# Minibinder variants against a GNAT acetyltransferase

The binder covers the proline-rich C-terminal tail of a GNAT family acetyltransferase from Actinomycetota, along with the neighboring strands and loops. Structures and binding outcomes here are all computed, not measured.

Target sequence: MELNQVDPESPDARRCLAAYVCELNRRAPRRGFDPRQGATAEPHEVRPPHGAFVVAYLDGEAVGCGAVKHHPQHVSDIKRMWVAEAARGQGLGRRLLAHLEDLAREHGSTHVRLETNDVLREAIALYRSAGYLEVDRFNAEPFADRWFAKPLDPPPLAAIVPEP

Starting binder, 78 residues: MSVQEYARELLDFYRRFARGERADDDDKRELRERKRRFMREIEKLRRKFRHDPEAQEEIDNQRDFFEMVYNALMSQRR

Modelled complex:
Amino acid sequence: MELNQVDPESPDARRCLAAYVCELNRRAPRRGFDPRQGATAEPHEVRPPHGAFVVAYLDGEAVGCGAVKHHPQHVSDIKRMWVAEAARGQGLGRRLLAHLEDLAREHGSTHVRLETNDVLREAIALYRSAGYLEVDRFNAEPFADRWFAKPLDPPPLAAIVPEP
Amino acid sequence: MSVQEYARELLDFYRRFARGERADDDDKRELRERKRRFMREIEKLRRKFRHDPEAQEEIDNQRDFFEMVYNALMSQRR
């Protein structure tokens, strides 16, 4: 598996997002999921330095994606996590999630947050196994049912560390 | 006990809950007391370094980190 950062409006990113929305609507057809209506991650918010969009490839085929959006005060949100059904059960979601967490660490974030929908049971299981705890709602995403958070590394305290 | 040691211990609590343990009333009482002690140490550091803006920012980052982890733990349902 290969992970590449891509532009969120690139052909591969658009194909992954379309597949994600298609799957959501297949699982909950009356909800009418539309990524444009869940407007908490505009393309510019998931481009450097504000964030990143990542696509996962198997044998050159785009089979998953996820994005990270950085906020003030050392918090990053993980968005648009998706893995194609045919590629599930191989640890791809965990590797993608870990990569997005590393991008958050590199940005200086000490926490990551995410939201998801109840119909995405595989994602909920992944987040719990990856050390996320369910938390109270922290945003107004119209298609979210559950909110999660996870601490990363404690911040530095270099300015006040006594000399040896 | 240093603010960093309080944060490390809070993360140890977090790992227990992430592994599936449920916080009982005794756990929550202990977490509240640890937060009180942590905040006293934060206030001591803020006074000691009151004229050092870089130190103040780092102290605030420590407080914010602790509070975010604490709030996640305290919001866990039984």
């Amino acid at each position: 598996m290969e992970l590449n950062q891509v532009d969120p409006e690139s052909p591969d990113a658009r194909r992954c997002l379309a597949a994600y929305v298609c799957e959501l609507n297949r699982r909950a057809p009356r909800r009418g999921f539309d990524p444009r209506q869940g407007a908490t991650a505009e393309p510019h918010e998931v481009r450097p330095p504000h964030g990143a969009f990542v696509v996962a490839y198997l044998d050159g085929e785009a089979v998953g994606c996820g994005a990270v959006k950085h906020h003030p005060q050392h918090v990053s949100d993980i968005k648009r996590m998706w893995v194609a059904e045919a590629a599930r059960g191989q640890g791809l979601g965990r590797r993608l999630l870990a990569h997005l967490e590393d991008l958050a660490r590199e940005h200086g974030s000490t926490h990551v947050r995410l939201e998801t929908n109840d119909v995405l049971r595989e994602a909920i299981a992944l987040y719990r196994s990856a050390g996320y705890l369910e938390v109270d709602r922290f945003n107004a995403e119209p298609f979210a049912d559950r909110w999660f958070a996870k601490p990363l590394d404690p911040p530095p305290l270099a300015a006040i560390v006594p000399e040896p | 006990m240093s603010v960093q040691e309080y944060a490390r211990e809070l993360l140890d609590f977090y790992r227990r809950f992430a592994r599936g343990e449920r916080a009982d009333d005794d756990d929550k009482r202990e977490l509240r007391e640890r937060k009180r002690r942590f905040m006293r140490e934060i206030e001591k550091l803020r006074r000691k370094f009151r004229h050092d803006p870089e130190a103040q920012e780092e102290i605030d980052n420590q407080r914010d980190f602790f509070e975010m982890v604490y709030n996640a733990l305290m919001s866990q349902r039984r």

Binder helices 1 and 3 lie across target L133, H111 and the P151–P155 stretch, while helix 2 reaches target I160. Every mutation is in the binder, and each variant is built on and compared with the best design so far, initially the starting binder.

## 1. L11A+Q76F

When you put L11A+Q76F into the binder, predicted affinity falls sharply. Alanine in helix 1 loses leucine's contact with target P151 and P154. In the binder's terminal loop, phenylalanine still touches target L133 but cannot replace glutamine's hydrogen bond to the E134 backbone. Either loss could matter, and both mutations are dropped.

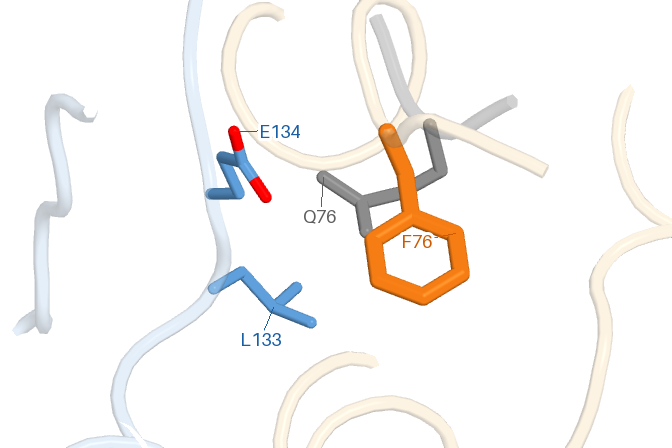
Q76F near target L133 and E134, with the old side chain gray, the new one orange and target residues blue. These views use one predicted model apiece and draw its polar contacts as dashes; the discussion ignores those that don't recur across predictions.

## 2. F49V+E58K+L73M+Q76R

This variant is predicted to bind far less tightly than the best design so far. The pose shifts, and K58 in helix 3 meets target H74 and T110, where glutamate had held the A158 and A159 backbone. Binder V49 keeps target I160, M73 makes no lasting contact, and R76 pairs with target E134. That salt bridge apparently cannot offset the rearrangement.

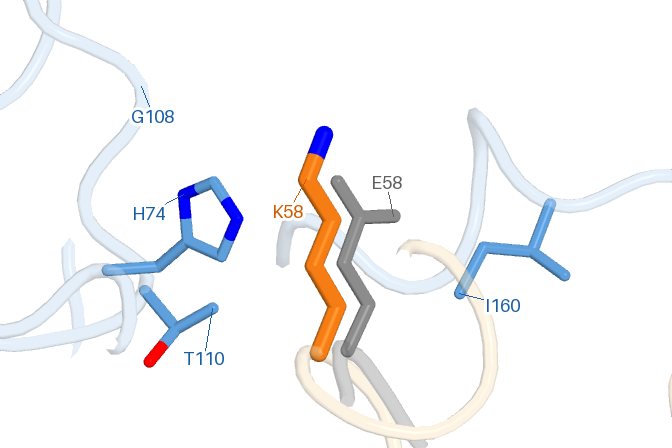
E58K with target H74, T110 and I160, the old binder overlaid on the new pose.

## 3. F49I+I59L+V69H+Q76H

For F49I+I59L+V69H+Q76H, modelled binding deteriorates severely. No reliable complex emerges, so the new contacts cannot be read. Binder V69 had rested against target P151, where a bulkier histidine might fit poorly, but the cause remains open.

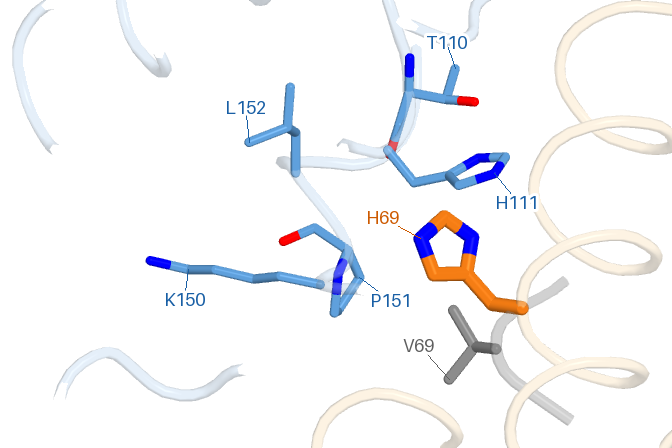
V69H near target H111 and P151.

## 4. E58R+N61D+M68L+Q76F

With these mutations, expected affinity drops steeply. Binder D61 preserves the hydrogen bond to target H74, L68 keeps target H111 but leaves V75, and F76 again gives up target E134. Binder R58 touches target A159 and I160 without glutamate's backbone hydrogen bonds. The losses cannot be separated, and the starting binder stays.

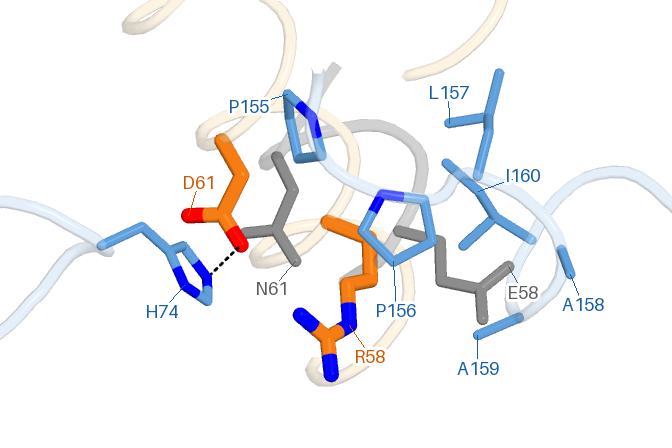
E58R and N61D with target H74 and the P155–I160 stretch.

## 5. F49Y+F65Y

The F49Y+F65Y variant is predicted to bind more tightly than the starting binder. Binder Y49 stays on target I160 and hydrogen-bonds to the V161 backbone. Binder Y65, in helix 3, keeps its broad contact with target T110, H111 and the prolines while bonding to the L152 backbone. Adding hydroxyls without sacrificing ring packing plausibly explains the gain, and both are carried forward.

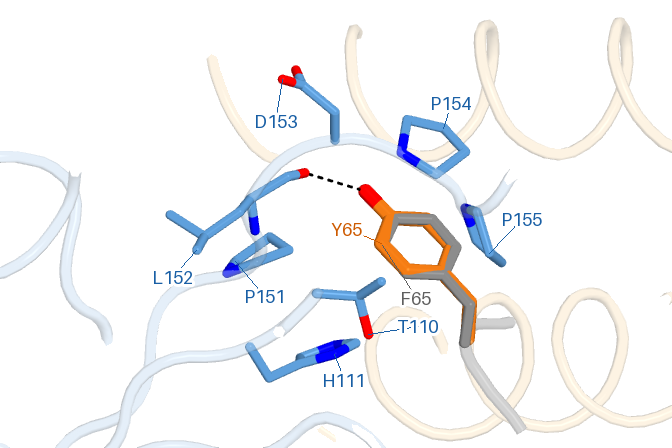
F65Y among target T110, H111 and P151–P155.

## 6. Q62L+M68N

For Q62L+M68N, computed binding weakens. In helix 3, L62 touches target P155 and L157 as glutamine did, and N68 touches target H111 as methionine did. These contacts do not explain the decline, and the pair is set aside.

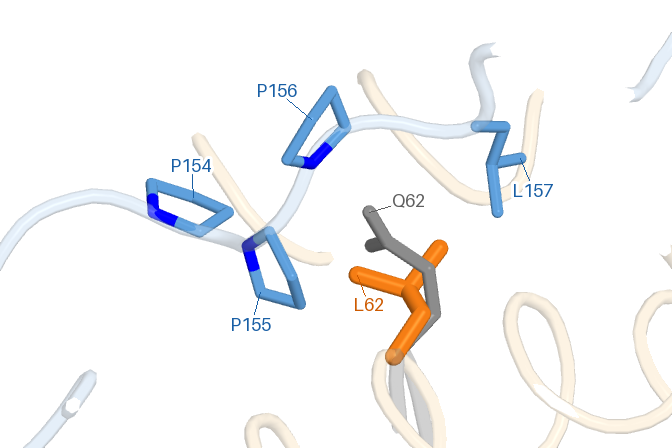
Q62L beside target P155 and L157.

## 7. V3A+Y14H+A72I+S75Q

When you add these mutations, predicted affinity rises. Two previously unengaged helix 3 positions join the interface: I72 lies against target L133, V135 and A149, and Q75 hydrogen-bonds to the target D136 backbone. Binder H14 keeps tyrosine's backbone bond to target G131 but loses those to L133 and A149, while A3 gives up a faint contact with target L157. Covering more hydrophobic surface may outweigh these losses. All four are kept.

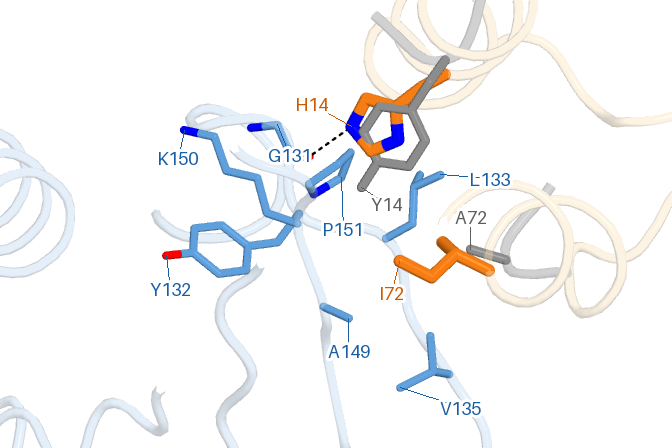
Y14H and A72I around target G131, L133, V135 and A149.

## 8. A18E+L73M

This variant is expected to bind much less tightly than the best design so far. Binder E18, in helix 1, sits against target G131 as alanine did, and M73, like leucine, only grazes target L133. A carboxylate so near the target backbone could be costly to desolvate, though the contacts show no clear cause.

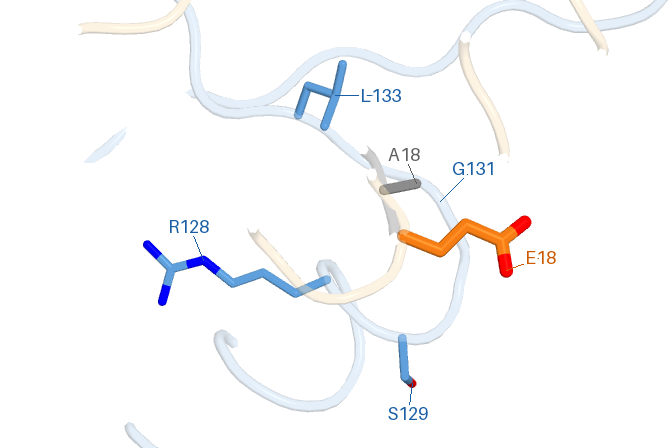
A18E near target R128, G131 and L133.

## 9. Y65W+Q75G

For Y65W+Q75G, predicted binding deteriorates greatly. Binder W65 keeps the backbone bond to target L152 and adds one to T110. Binder G75, however, loses target V135 and D136, and nearby I72 slips off target A149. Glycine may loosen the helix end, although tryptophan's bulk could also be responsible.

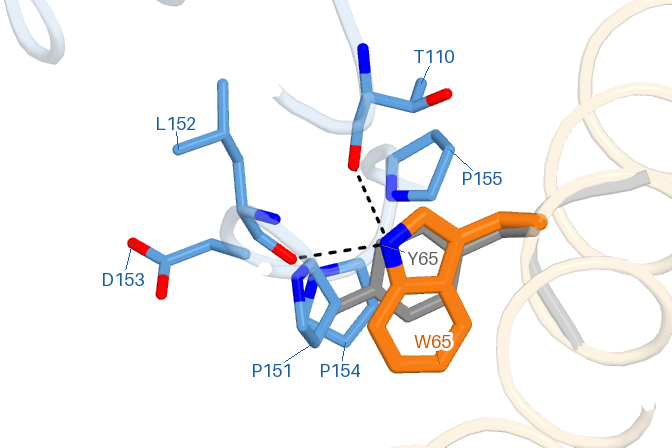
Y65W with target T110 and P151–P155.

## 10. Q62L+V69T

Putting Q62L+V69T into the binder raises modelled affinity. Binder L62 gives up a backbone hydrogen bond to target P155 but stays against P155 and L157. Threonine, similar in shape to valine, keeps position 69 on target P151 and adds a hydrogen bond to H111. Since Q62L also appears in variant 6, where predicted binding weakens, its partner mutation or the altered background probably matters. Both are carried forward.

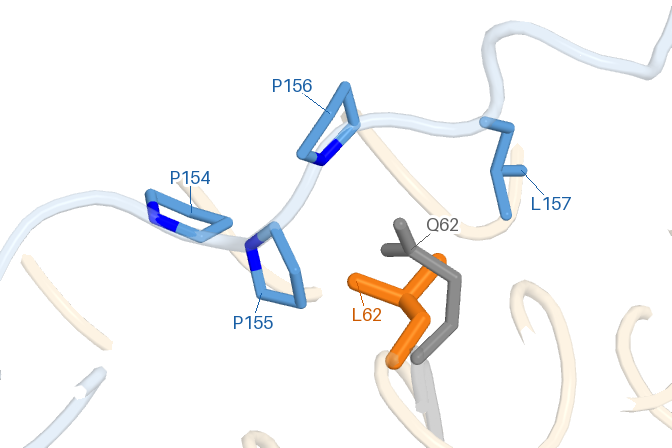
Q62L against target P154–L157.

## 11. A55G+M68L

The A55G+M68L variant is predicted to bind about as tightly as the best design so far. In helix 3, G55 only brushes target I160, which alanine had packed against, and L68 keeps target H111 while losing V75. Neither lost contact seems essential, but the pair is not adopted.

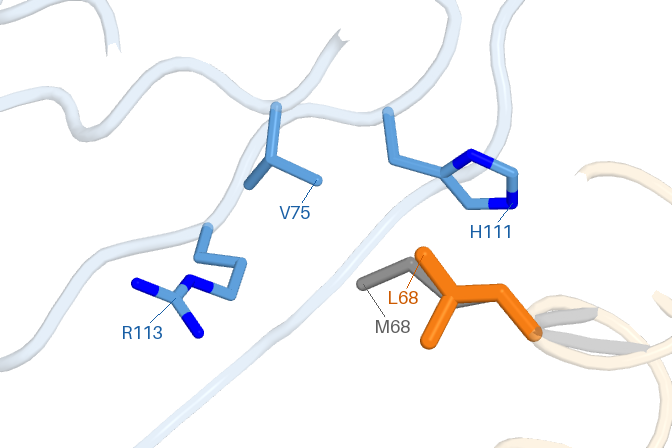
M68L near target V75, H111 and R113.

## 12. R8M+K48Y

For R8M+K48Y, computed binding stays about the same. Binder M8 settles on target P154, which arginine hardly reached, while Y48 in helix 2 loses lysine's salt bridge to target E163. The effects may cancel or both be small, and neither mutation is kept.

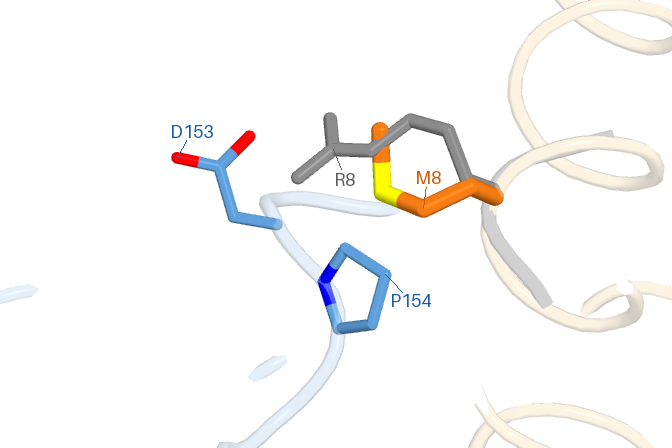
R8M beside target D153 and P154.

## 13. F17V+Y49F+E58A+M68R

With these mutations, predicted affinity holds. Binder V17 still meets target L133, R68 retains target V75 and H111, and F49 moves from target I160 to V161 and P162. Binder A58 touches target I160 but loses the A158 and A159 backbone bonds, while binder R15 gains a salt bridge to target D153. Those backbone bonds thus look dispensable here, so their loss alone may not explain variants 2 and 4. The best design so far stands.

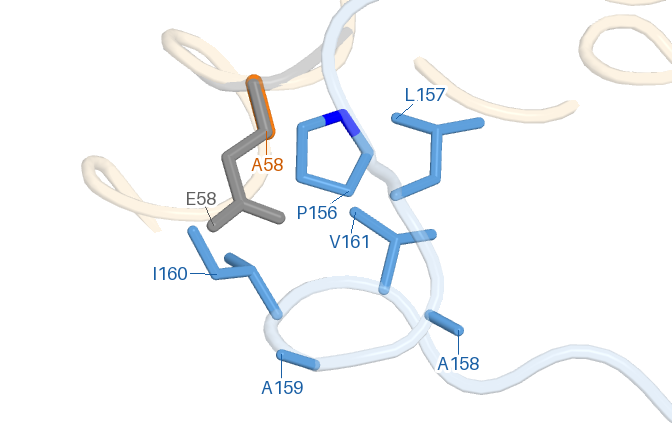
E58A along target P156–V161.

## 14. R8D+F13K

This variant is expected to bind about as well as the best design so far. In helix 1, D8 skims target P154 as arginine did, and position 13 stays off the interface. Their peripheral locations probably let them absorb charge changes. Neither is adopted.

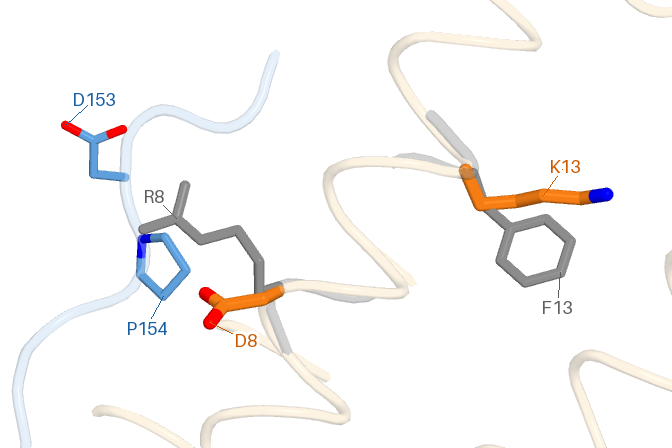
R8D and F13K, with target D153 and P154.

## 15. Y65M+I72E

For Y65M+I72E, modelled binding suffers badly. Binder M65 keeps target T110, P154 and P155 but loses H111, P151, D153 and the L152 backbone bond. Binder E72 hydrogen-bonds to target H111, yet leaves L133 and puts a charge against V135 and A149. Both plausibly weaken hydrophobic packing, and they are dropped.

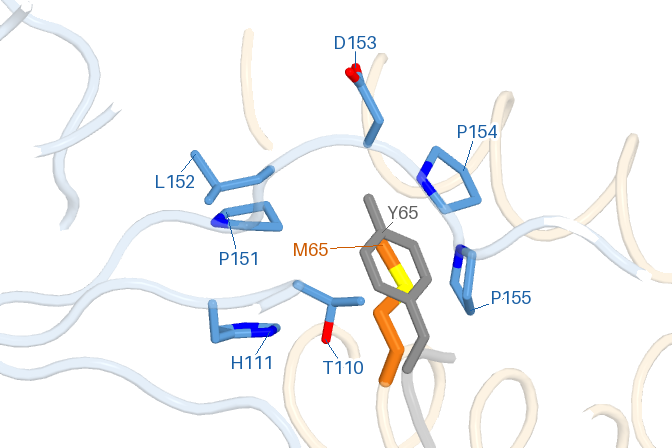
Y65M with target T110, H111 and P151–P155.

## What the predictions favor

Variant 10 is the overall best, combining V3A+Y14H+F49Y+Q62L+F65Y+V69T+A72I+S75Q. Its interface is confidently modelled, and it is predicted to bind far better than the start.

Final binder: MSAQEYARELLDFHRRFARGERADDDDKRELRERKRRFMREIEKLRRKYRHDPEAQEEIDNLRDYFEMTYNILMQQRR

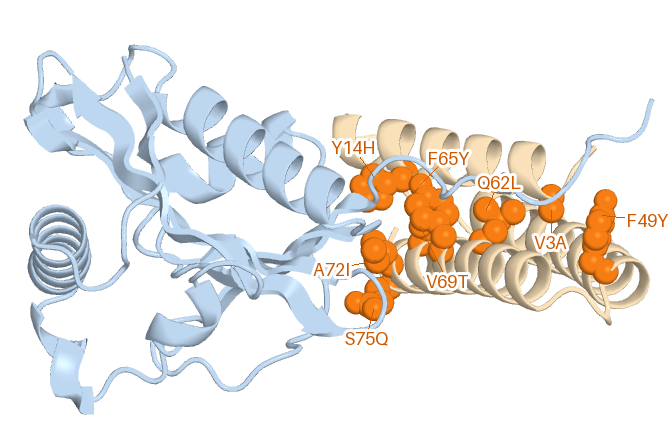
The final complex, with the target pale blue, the binder pale orange and side chains changed from the start as orange spheres.

Every variant combines mutations, so preferences at single positions are inferences. The predictions favor hydrophobic packing with well-placed hydrogen bonds, chiefly from binder helix 3. Tyrosine at 65 spans the target's prolines and reaches the L152 backbone, threonine at 69 bridges target P151 and H111, and isoleucine at 72 covers target L133, V135 and A149. Glutamines at 75 and 76 suit the target backbone at D136 and E134.

Binder helix 1 contributes leucine at 11 on target P151, histidine at 14 bonding to target G131, and a small alanine at 18. Along the target's tail, leucine at binder position 62 meets P155 and L157, and an aromatic ring at 49 lies near I160. Binder positions 8 and 13 appear permissive, and 68 accepts leucine or arginine.

The predictions argue against shrinking binder positions 11 or 75, placing glutamate at 18 or 72, introducing positive charge at 58, or exchanging Y65 for methionine or tryptophan. Every variant replacing binder Q76 is also predicted to fare much worse, so glutamine is the safer choice there.